User: The target is a GNAT family N-acetyltransferase: MMSTQDFTAGNAPTITHNESANRFETTIDGHTGYISYQERGDKLVYDHTIVPKELGGRGLGTALVKHALDYARAHDKKVVPQCSFVASYINRRPEYQDLV

The starting minibinder is: SEVDREAREMLEAALRALDELEREVRRAARRGKFDIEILRRAERLRRIVRRYLEREEYSEKDLDIFGYFFQDIDELKERLERLLQ

Modelled complex:
């Protein structure tokens, strides 16, 4: 197994915006983690955060959610945190609560 | 510590989400819509979360592990939603 990289403390993975699939994704060692959304006018409904277990333990889920929330802010979108992981993340981080 | 506080908040949030899920399952069961596997998986996950709450210290990697608890809870919520449709 190749060396594992932790994606915390500002070292973000390369996250690609797959606009046709409505998701932000990253592929590492042939495995893809993603956060998906549905666009509703000025809102992004974040409905699934999926990290394959092969990519577990690296902070990837947190990195995906942070990226998605930063994207929403940068594009003047509000967020509907339908995904429980996103809802929990926002609840714990006051700086993102204005997006809801 | 900051990590320890965040970890406990995540674990407590997971327990609250599981409580809500179990209430929804019981409501659905009263309407004749019941899937025992949702309850079994939820109870197993609750036991795991409670075990983590007993720890005195947590690491950054624990926060990533706790993210999978939410992924599992969302899968169970989706399973219940399909049952109700």
């Amino acid at each position: 197994m190749m060396s594992t990289q932790d994606f915390t403390a500002g070292n973000a993975p390369t996250i690609t915006h797959n606009e046709s699939a409505n998701r932000f994704e990253t592929t590492i060692d042939g495995h893809t983690g993603y956060i998906s959304y549905q666009e509703r006018g000025d809102k992004l409904v974040y409905d699934h955060t999926i990290v394959p277990k092969e990519l577990g333990g690296r902070g990837l889920g947190t990195a995906l959610v942070k990226h998605a929330l930063d994207y929403a802010r940068a594009h003047d979108k509000k967020v509907v945190p339908q995904c429980s992981f996103v809802a929990s993340y926002i609840n714990r981080r006051p700086e993102y609560q204005d997006l809801v | 510590s900051e990590v320890d506080r965040e970890a406990r908040e995540m674990l407590e949030a997971a327990l609250r989400a599981l409580d809500e899920l179990e209430r929804e399952v019981r409501r659905a069961a009263r309407r004749g819509k019941f899937d025992i596997e949702i309850l079994r998986r939820a109870e197993r996950l609750r036991r795991i979360v409670r075990r983590y709450l007993e720890r005195e210290e947590y690491s950054e990697k624990d926060l990533d592990i706790f993210g999978y608890f939410f992924q599992d809870i969302d899968e169970l919520k989706e399973r219940l939603e399909r049952l109700l449709q």

Expert: All structures and binding effects here are model predictions, so experiments might show something different.

User: Does the E6P variant retain less affinity for the target than the starting design?

Expert: Yes, it is predicted to retain less. Binder Glu6, in helix 1, rests against target Arg92 and forms a salt bridge with Arg93. Proline removes the charge and may distort the helix, and no reliable binding arrangement emerges. The starting design remains the baseline.

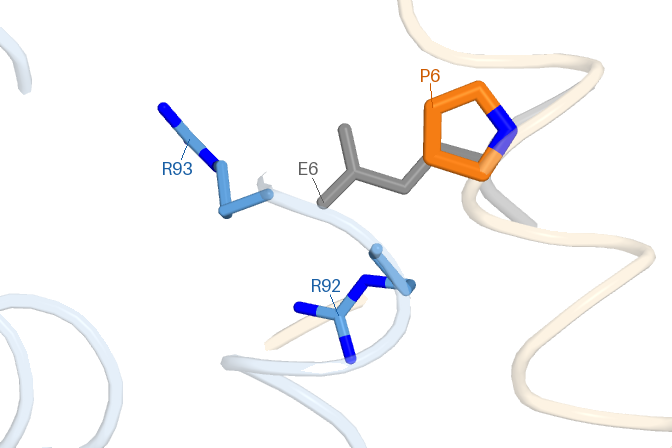
E6P beside target Arg92 and Arg93, with the old side chain gray, the new one orange and target residues blue. The close-ups each come from a single predicted structure, whose polar contacts are dashed; the description keeps to bonds found in a majority of the models.

User: Does the variant with G67W and D74Q enhance binding?

Expert: No, it reduces predicted binding and leaves the docking uncertain. In binder helix 3, Gly67 grazes target Phe85, while Asp74 hydrogen-bonds to the backbone and side chain of target Ser84. Tryptophan may crowd the interface, or glutamine may overshoot the serine.

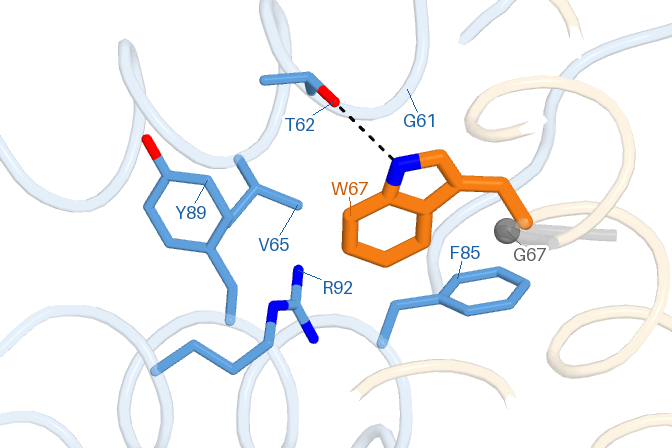
G67W near target Thr62, Val65, Phe85 and Tyr89.

User: Classify binding with Y68W and Q71W as increased, decreased or unchanged.

Expert: Decreased, in the prediction. In helix 3, binder Tyr68 hydrogen-bonds to the target backbone at Val51, Pro52 and Gly56. Binder Gln71 lies against target Ile50 and also bonds to the Val51 backbone. Two tryptophans may be too bulky here, though their placement is uncertain.

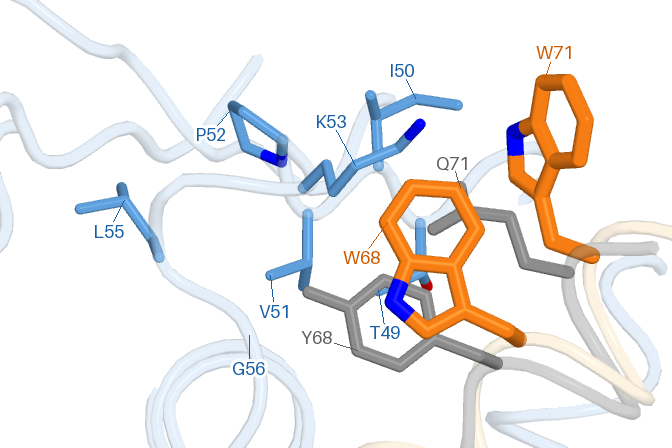
Y68W and Q71W beside target Ile50, Val51, Pro52 and Lys53.

User: Is the variant with Q71W and K77H going to bind worse?

Expert: Yes, it is expected to bind worse, with no dependable docking. Binder Lys77 only brushes target Ser84, so disturbing Gln71's contacts with target Ile50 and Val51 seems the likelier cause, but neither mutation is tested alone.

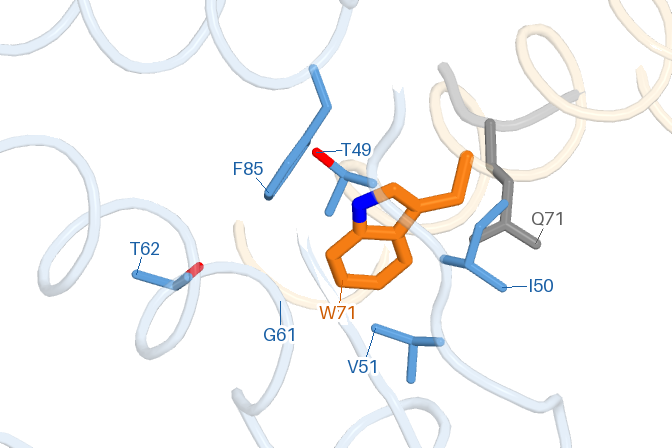
Q71W near target Thr49, Ile50, Val51 and Phe85.

User: State how E6D alters the interaction with the target.

Expert: The predicted interaction is enhanced. Binder Asp6 still touches target Arg92, and its salt bridge moves there from Arg93, suggesting that the shorter acid suits this basic patch. Elsewhere, binder Lys61 loses its salt bridge to the target's own Asp6, and binder Asp64 stops packing against target Gly59. E6D joins the baseline.

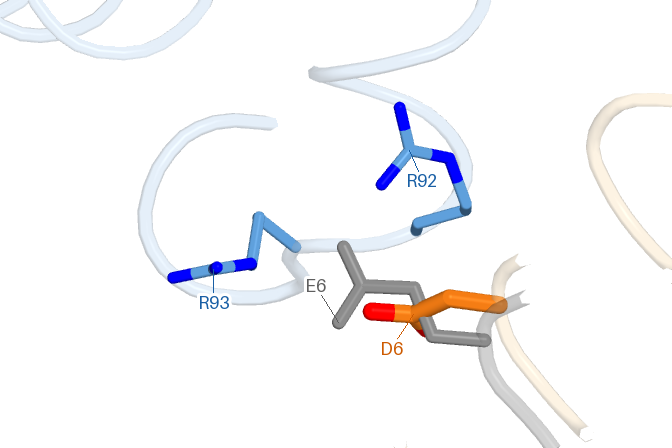
E6D next to target Arg92 and Arg93.

User: Is Q71S tolerated without loss of affinity?

Expert: No, much of the predicted affinity is lost. In the baseline, binder Gln71 leans on target Ile50. Serine is probably too short to reach that strand, and the variant finds no settled position.

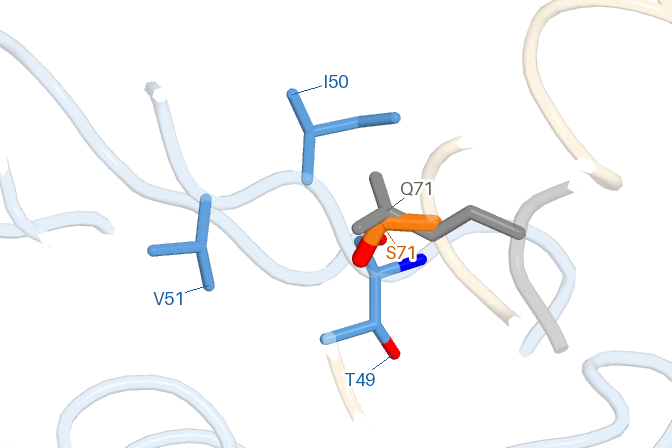
Q71S facing target Thr49, Ile50 and Val51.

User: Does the Q71R variant retain less affinity than the baseline?

Expert: Yes, far less is predicted, and its contacts are unresolved. Arginine has the length to reach target Ile50 but brings a charge beside that hydrophobic residue. Together with the serine result, this suggests that both glutamine's size and its neutrality matter.

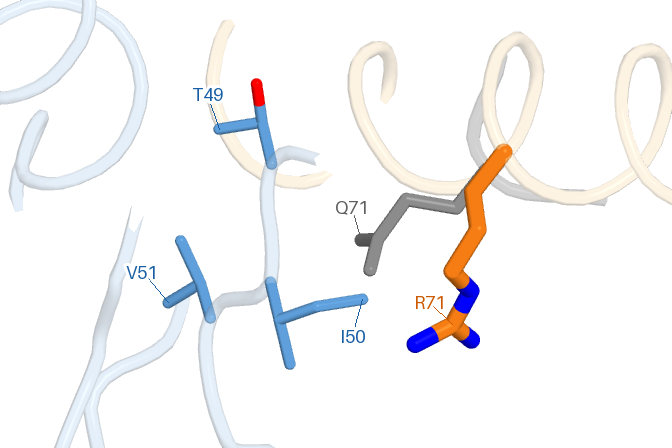
Q71R alongside target Thr49, Ile50 and Val51.

User: Does combining M10L and Y68F enhance binding?

Expert: No, it sharply reduces modelled binding, leaving no trustworthy complex. Binder Met10, in helix 1, touches target Phe85 and Arg92, where branched leucine may fit poorly. Phenylalanine lacks the hydroxyl of binder Tyr68, which bonds to the target backbone at Val51 and Pro52. Either mutation could be responsible.

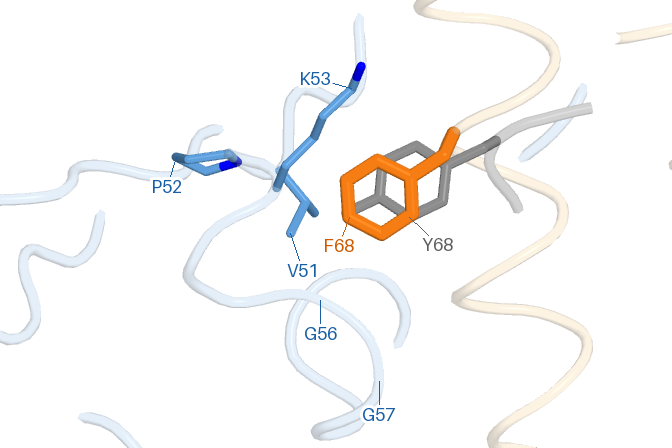
Y68F near target Val51, Pro52 and Lys53.

User: How would you classify the effect of D64S with D74S on binding?

Expert: Greatly decreased, as computed. In helix 3, binder Asp64 hydrogen-bonds to the backbone of the target loop at Gly57, Arg58 and Gly59, while binder Asp74 holds target Ser84. Carboxylates are good partners for backbone NH groups, and shorter, neutral serines probably substitute poorly. The variant has no clear placement, and the two effects cannot be separated.

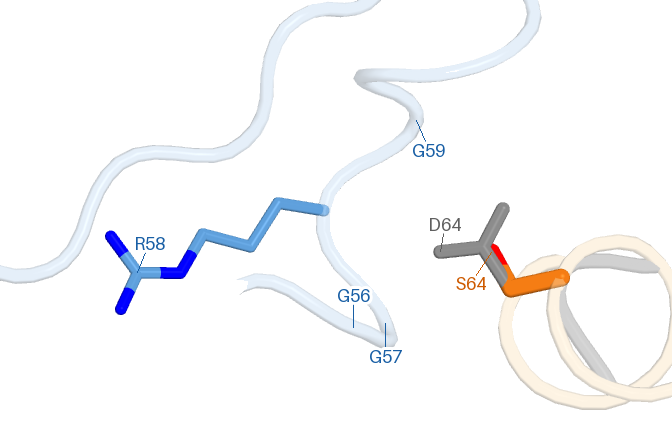
D64S, overlaid on the earlier design's pose, by target Gly57, Arg58 and Gly59.

User: Is the variant carrying E9V and E78Y going to bind worse?

Expert: Yes, far worse by prediction, with uncertain geometry. Binder Glu9, in helix 1, lies along target Arg92, and binder Glu78, in helix 3, touches and hydrogen-bonds to target His48. Valine removes a charge near the arginine and favors helices less, while tyrosine may not reproduce the histidine bond. Either or both may matter.

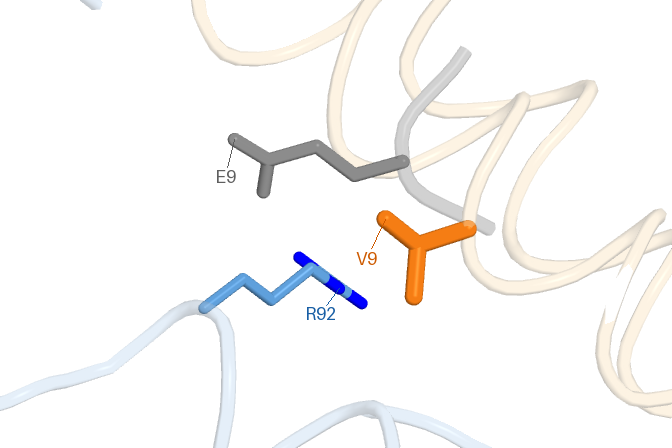
E9V beside target Arg92.

User: How do D64H and Y68V together alter the interaction?

Expert: The modelled interaction is greatly diminished, and no convincing docking remains. Histidine replaces the binder carboxylate that engages target Gly57 through Gly59. Valine gives up the tyrosine's reach toward target Val51, Pro52 and Lys53. The pair plausibly loosens the hold on this whole loop.

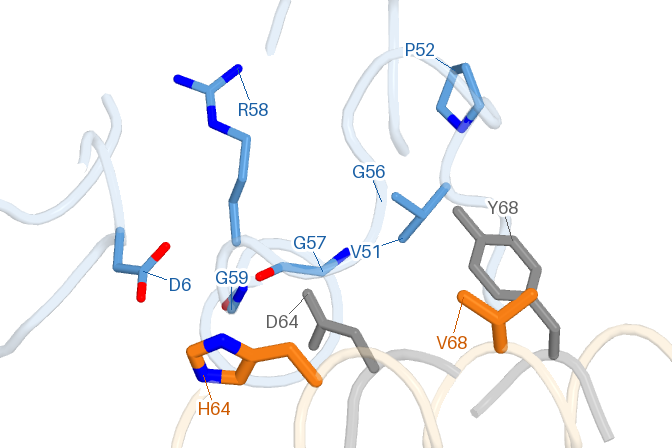
D64H and Y68V near target Val51, Pro52, Gly57 and Gly59.

User: Is Y68L tolerated without loss of affinity?

Expert: Yes, with predicted affinity about unchanged. Binder Leu68 nestles against target Val51, replacing tyrosine's backbone bonds and its contact with target Lys53. Binder Asp64 gains hydrogen bonds to target Thr62 and packing against Gly59, but loses its Gly57 packing and Arg58 bond. Binder Asp6 also loses its salt bridge to target Arg92. These changes apparently balance, so the tyrosine hydroxyl is not indispensable. The baseline keeps Tyr68.

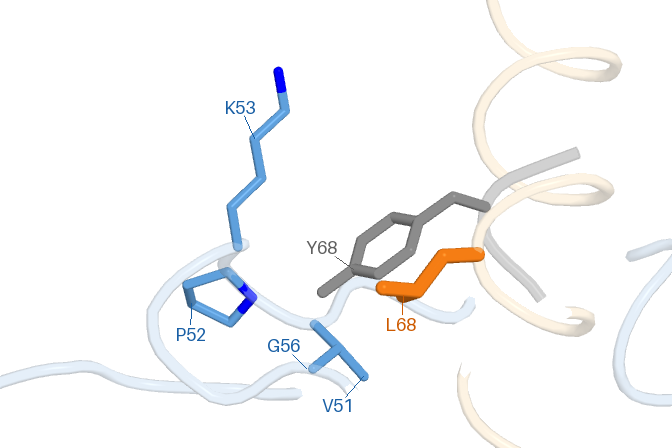
Y68L next to target Val51, Pro52, Lys53 and Gly56.

User: Does the Y68P variant retain less affinity than the baseline?

Expert: Yes, it is computed to retain far less, with no reliable fit. Leucine also forfeits the bonds to target Val51 and Pro52, so their loss alone is an unlikely explanation. Proline probably disrupts binder helix 3 and offers less surface for packing.

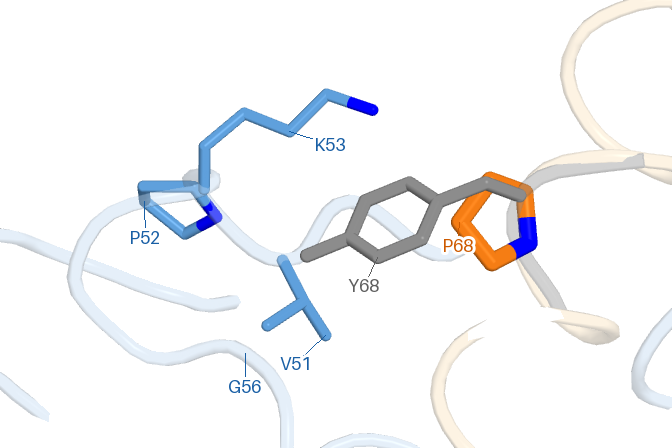
Y68P, superimposed on the earlier design's pose, near target Val51, Pro52 and Lys53.

User: Does the F70H variant enhance binding?

Expert: No, predicted binding falls steeply, and the binder's position becomes unclear. Binder Phe70, in helix 3, sits against target Ser84, Phe85 and Ser88. Histidine keeps a ring, but a smaller, more polar one that likely covers this helical surface less well.

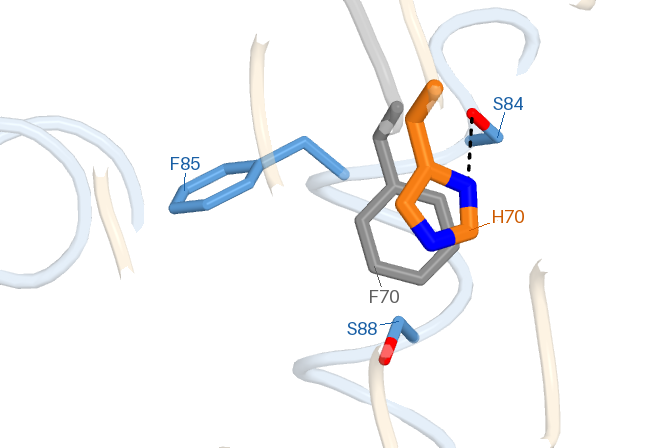
F70H facing target Ser84, Phe85 and Ser88.

User: Is binding increased, decreased or unchanged with F70E and Q71W?

Expert: Strongly decreased, according to the prediction, with no well-defined complex. Glutamate puts a charge where the binder's phenyl ring meets target Phe85, and tryptophan adds bulk by target Ile50. Every variant containing Q71W fares worse, but each carries another mutation too.

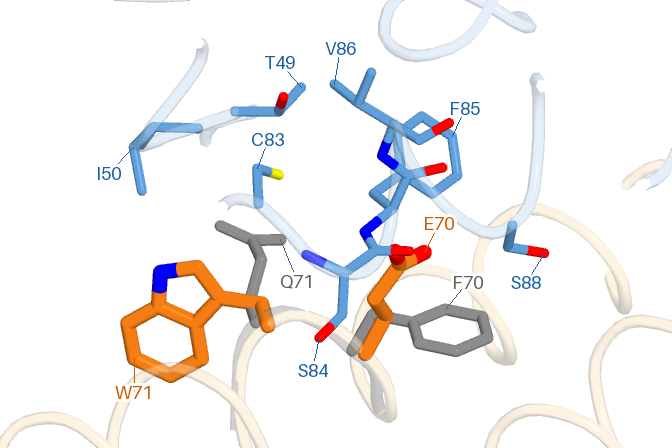
F70E and Q71W, overlaid on the earlier design's pose, near target Ile50, Ser84, Phe85 and Ser88.

User: Is the variant with E2R and K77R going to bind worse?

Expert: No, it is predicted to bind better. Binder Glu2 has no persistent target contact, whereas Arg2 sits near the like-charged target Arg93. Binder Lys77 hydrogen-bonds to target Ser84 in the baseline, whereas Arg77 has no regular partner. These contacts do not explain the gain. Both mutations join E6D in the baseline.

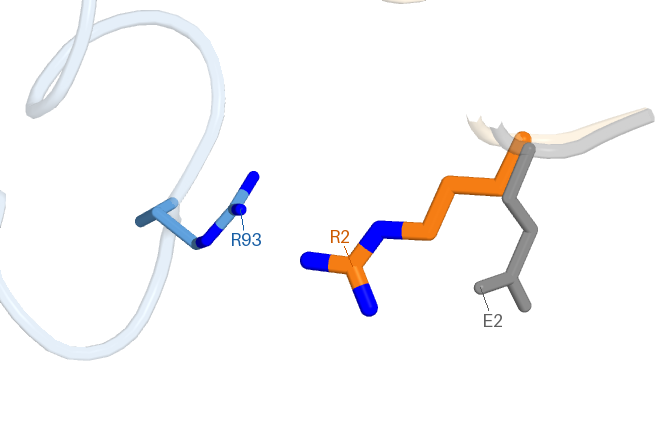
E2R near target Arg93.

User: State how A17I with F70R alters the interaction.

Expert: The computed interaction is severely diminished, and the new contacts cannot be placed. Binder Ala17 makes no lasting contact with the target, so suspicion falls on swapping Phe70 for a charged side chain against target Ser84, Phe85 and Ser88. That agrees with F70H, although isoleucine could contribute.

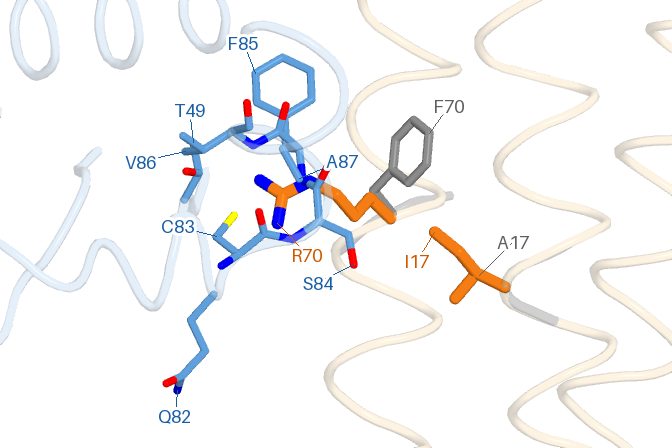
F70R and A17I, superimposed on the earlier design's pose, with target Cys83, Ser84 and Phe85.

User: Is D64Q tolerated without loss of affinity?

Expert: No, a large loss is predicted, with no secure docking. This mutation isolates binder Asp64 and its bonds to the target backbone at Gly57, Arg58 and Gly59. Glutamine can hydrogen-bond but is longer and neutral, so the loop appears to prefer a compact carboxylate, consistent with the serine and histidine variants.

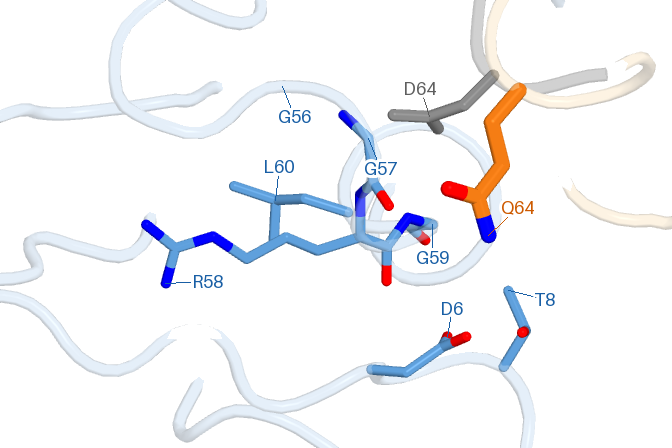
D64Q beside target Gly57, Arg58, Gly59 and Leu60.

User: Does the A13F variant retain less affinity than the baseline?

Expert: No, it is predicted to hold far more. Binder Ala13, in helix 1, makes no consistent contact, while Phe13 reaches target Ala87, Ser88 and Asn91. The ring probably buries unused surface next to the patch that binder Phe70 covers. Binder Asp74 also gains contact with target Cys83, while target Arg92 loses its salt bridge with binder Asp6 and its packing with binder Glu9. A13F is carried forward.

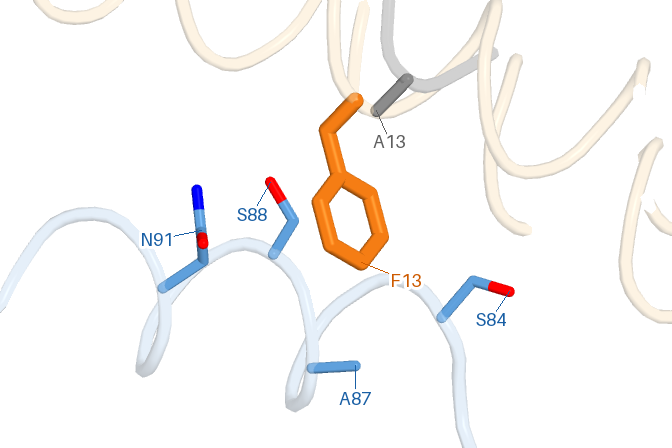
A13F alongside target Ser84, Ala87, Ser88 and Asn91.

User: Which design is best overall?

Expert: The one carrying E2R, E6D, A13F and K77R, which has a confidently modelled interface and is predicted to bind far better than the start: SRVDRDAREMLEFALRALDELEREVRRAARRGKFDIEILRRAERLRRIVRRYLEREEYSEKDLDIFGYFFQDIDELRERLERLLQ

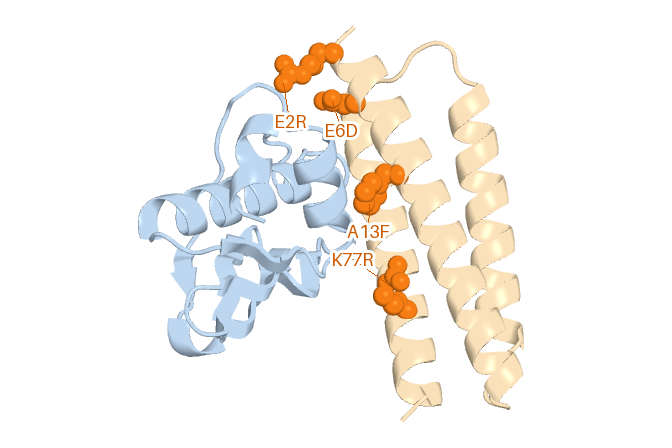
The whole final complex, with the target pale blue, the binder pale orange and side chains that differ from the start as orange spheres.

User: What does this target want from a binder?

Expert: Along binder helix 3, the predictions favor a short acid at 64 for the target's glycine-rich loop, phenylalanine at 70 against target Ser84, Phe85 and Ser88, and glutamine at 71 against target Ile50. Binder Asp74 and Glu78 bond to target Ser84 and His48 respectively and seem worth keeping, though they are tested only in paired mutations. Binder position 68 accepts tyrosine or leucine beside target Val51.

Along helix 1, they favor phenylalanine at 13 to cover target Ala87, Ser88 and Asn91, and aspartate at 6 near target Arg92 and Arg93, with binder Met10 also resting on Arg92. Arginines at binder positions 2 and 77 help as a pair, for unclear reasons.

The predictions argue against proline in either contacting helix, polar or charged replacements for Phe70, removing the carboxylate at 64, and shortening or charging Gln71. Tryptophan at 67, 68 or 71 also looks unfavorable, although that evidence comes only from combined mutations.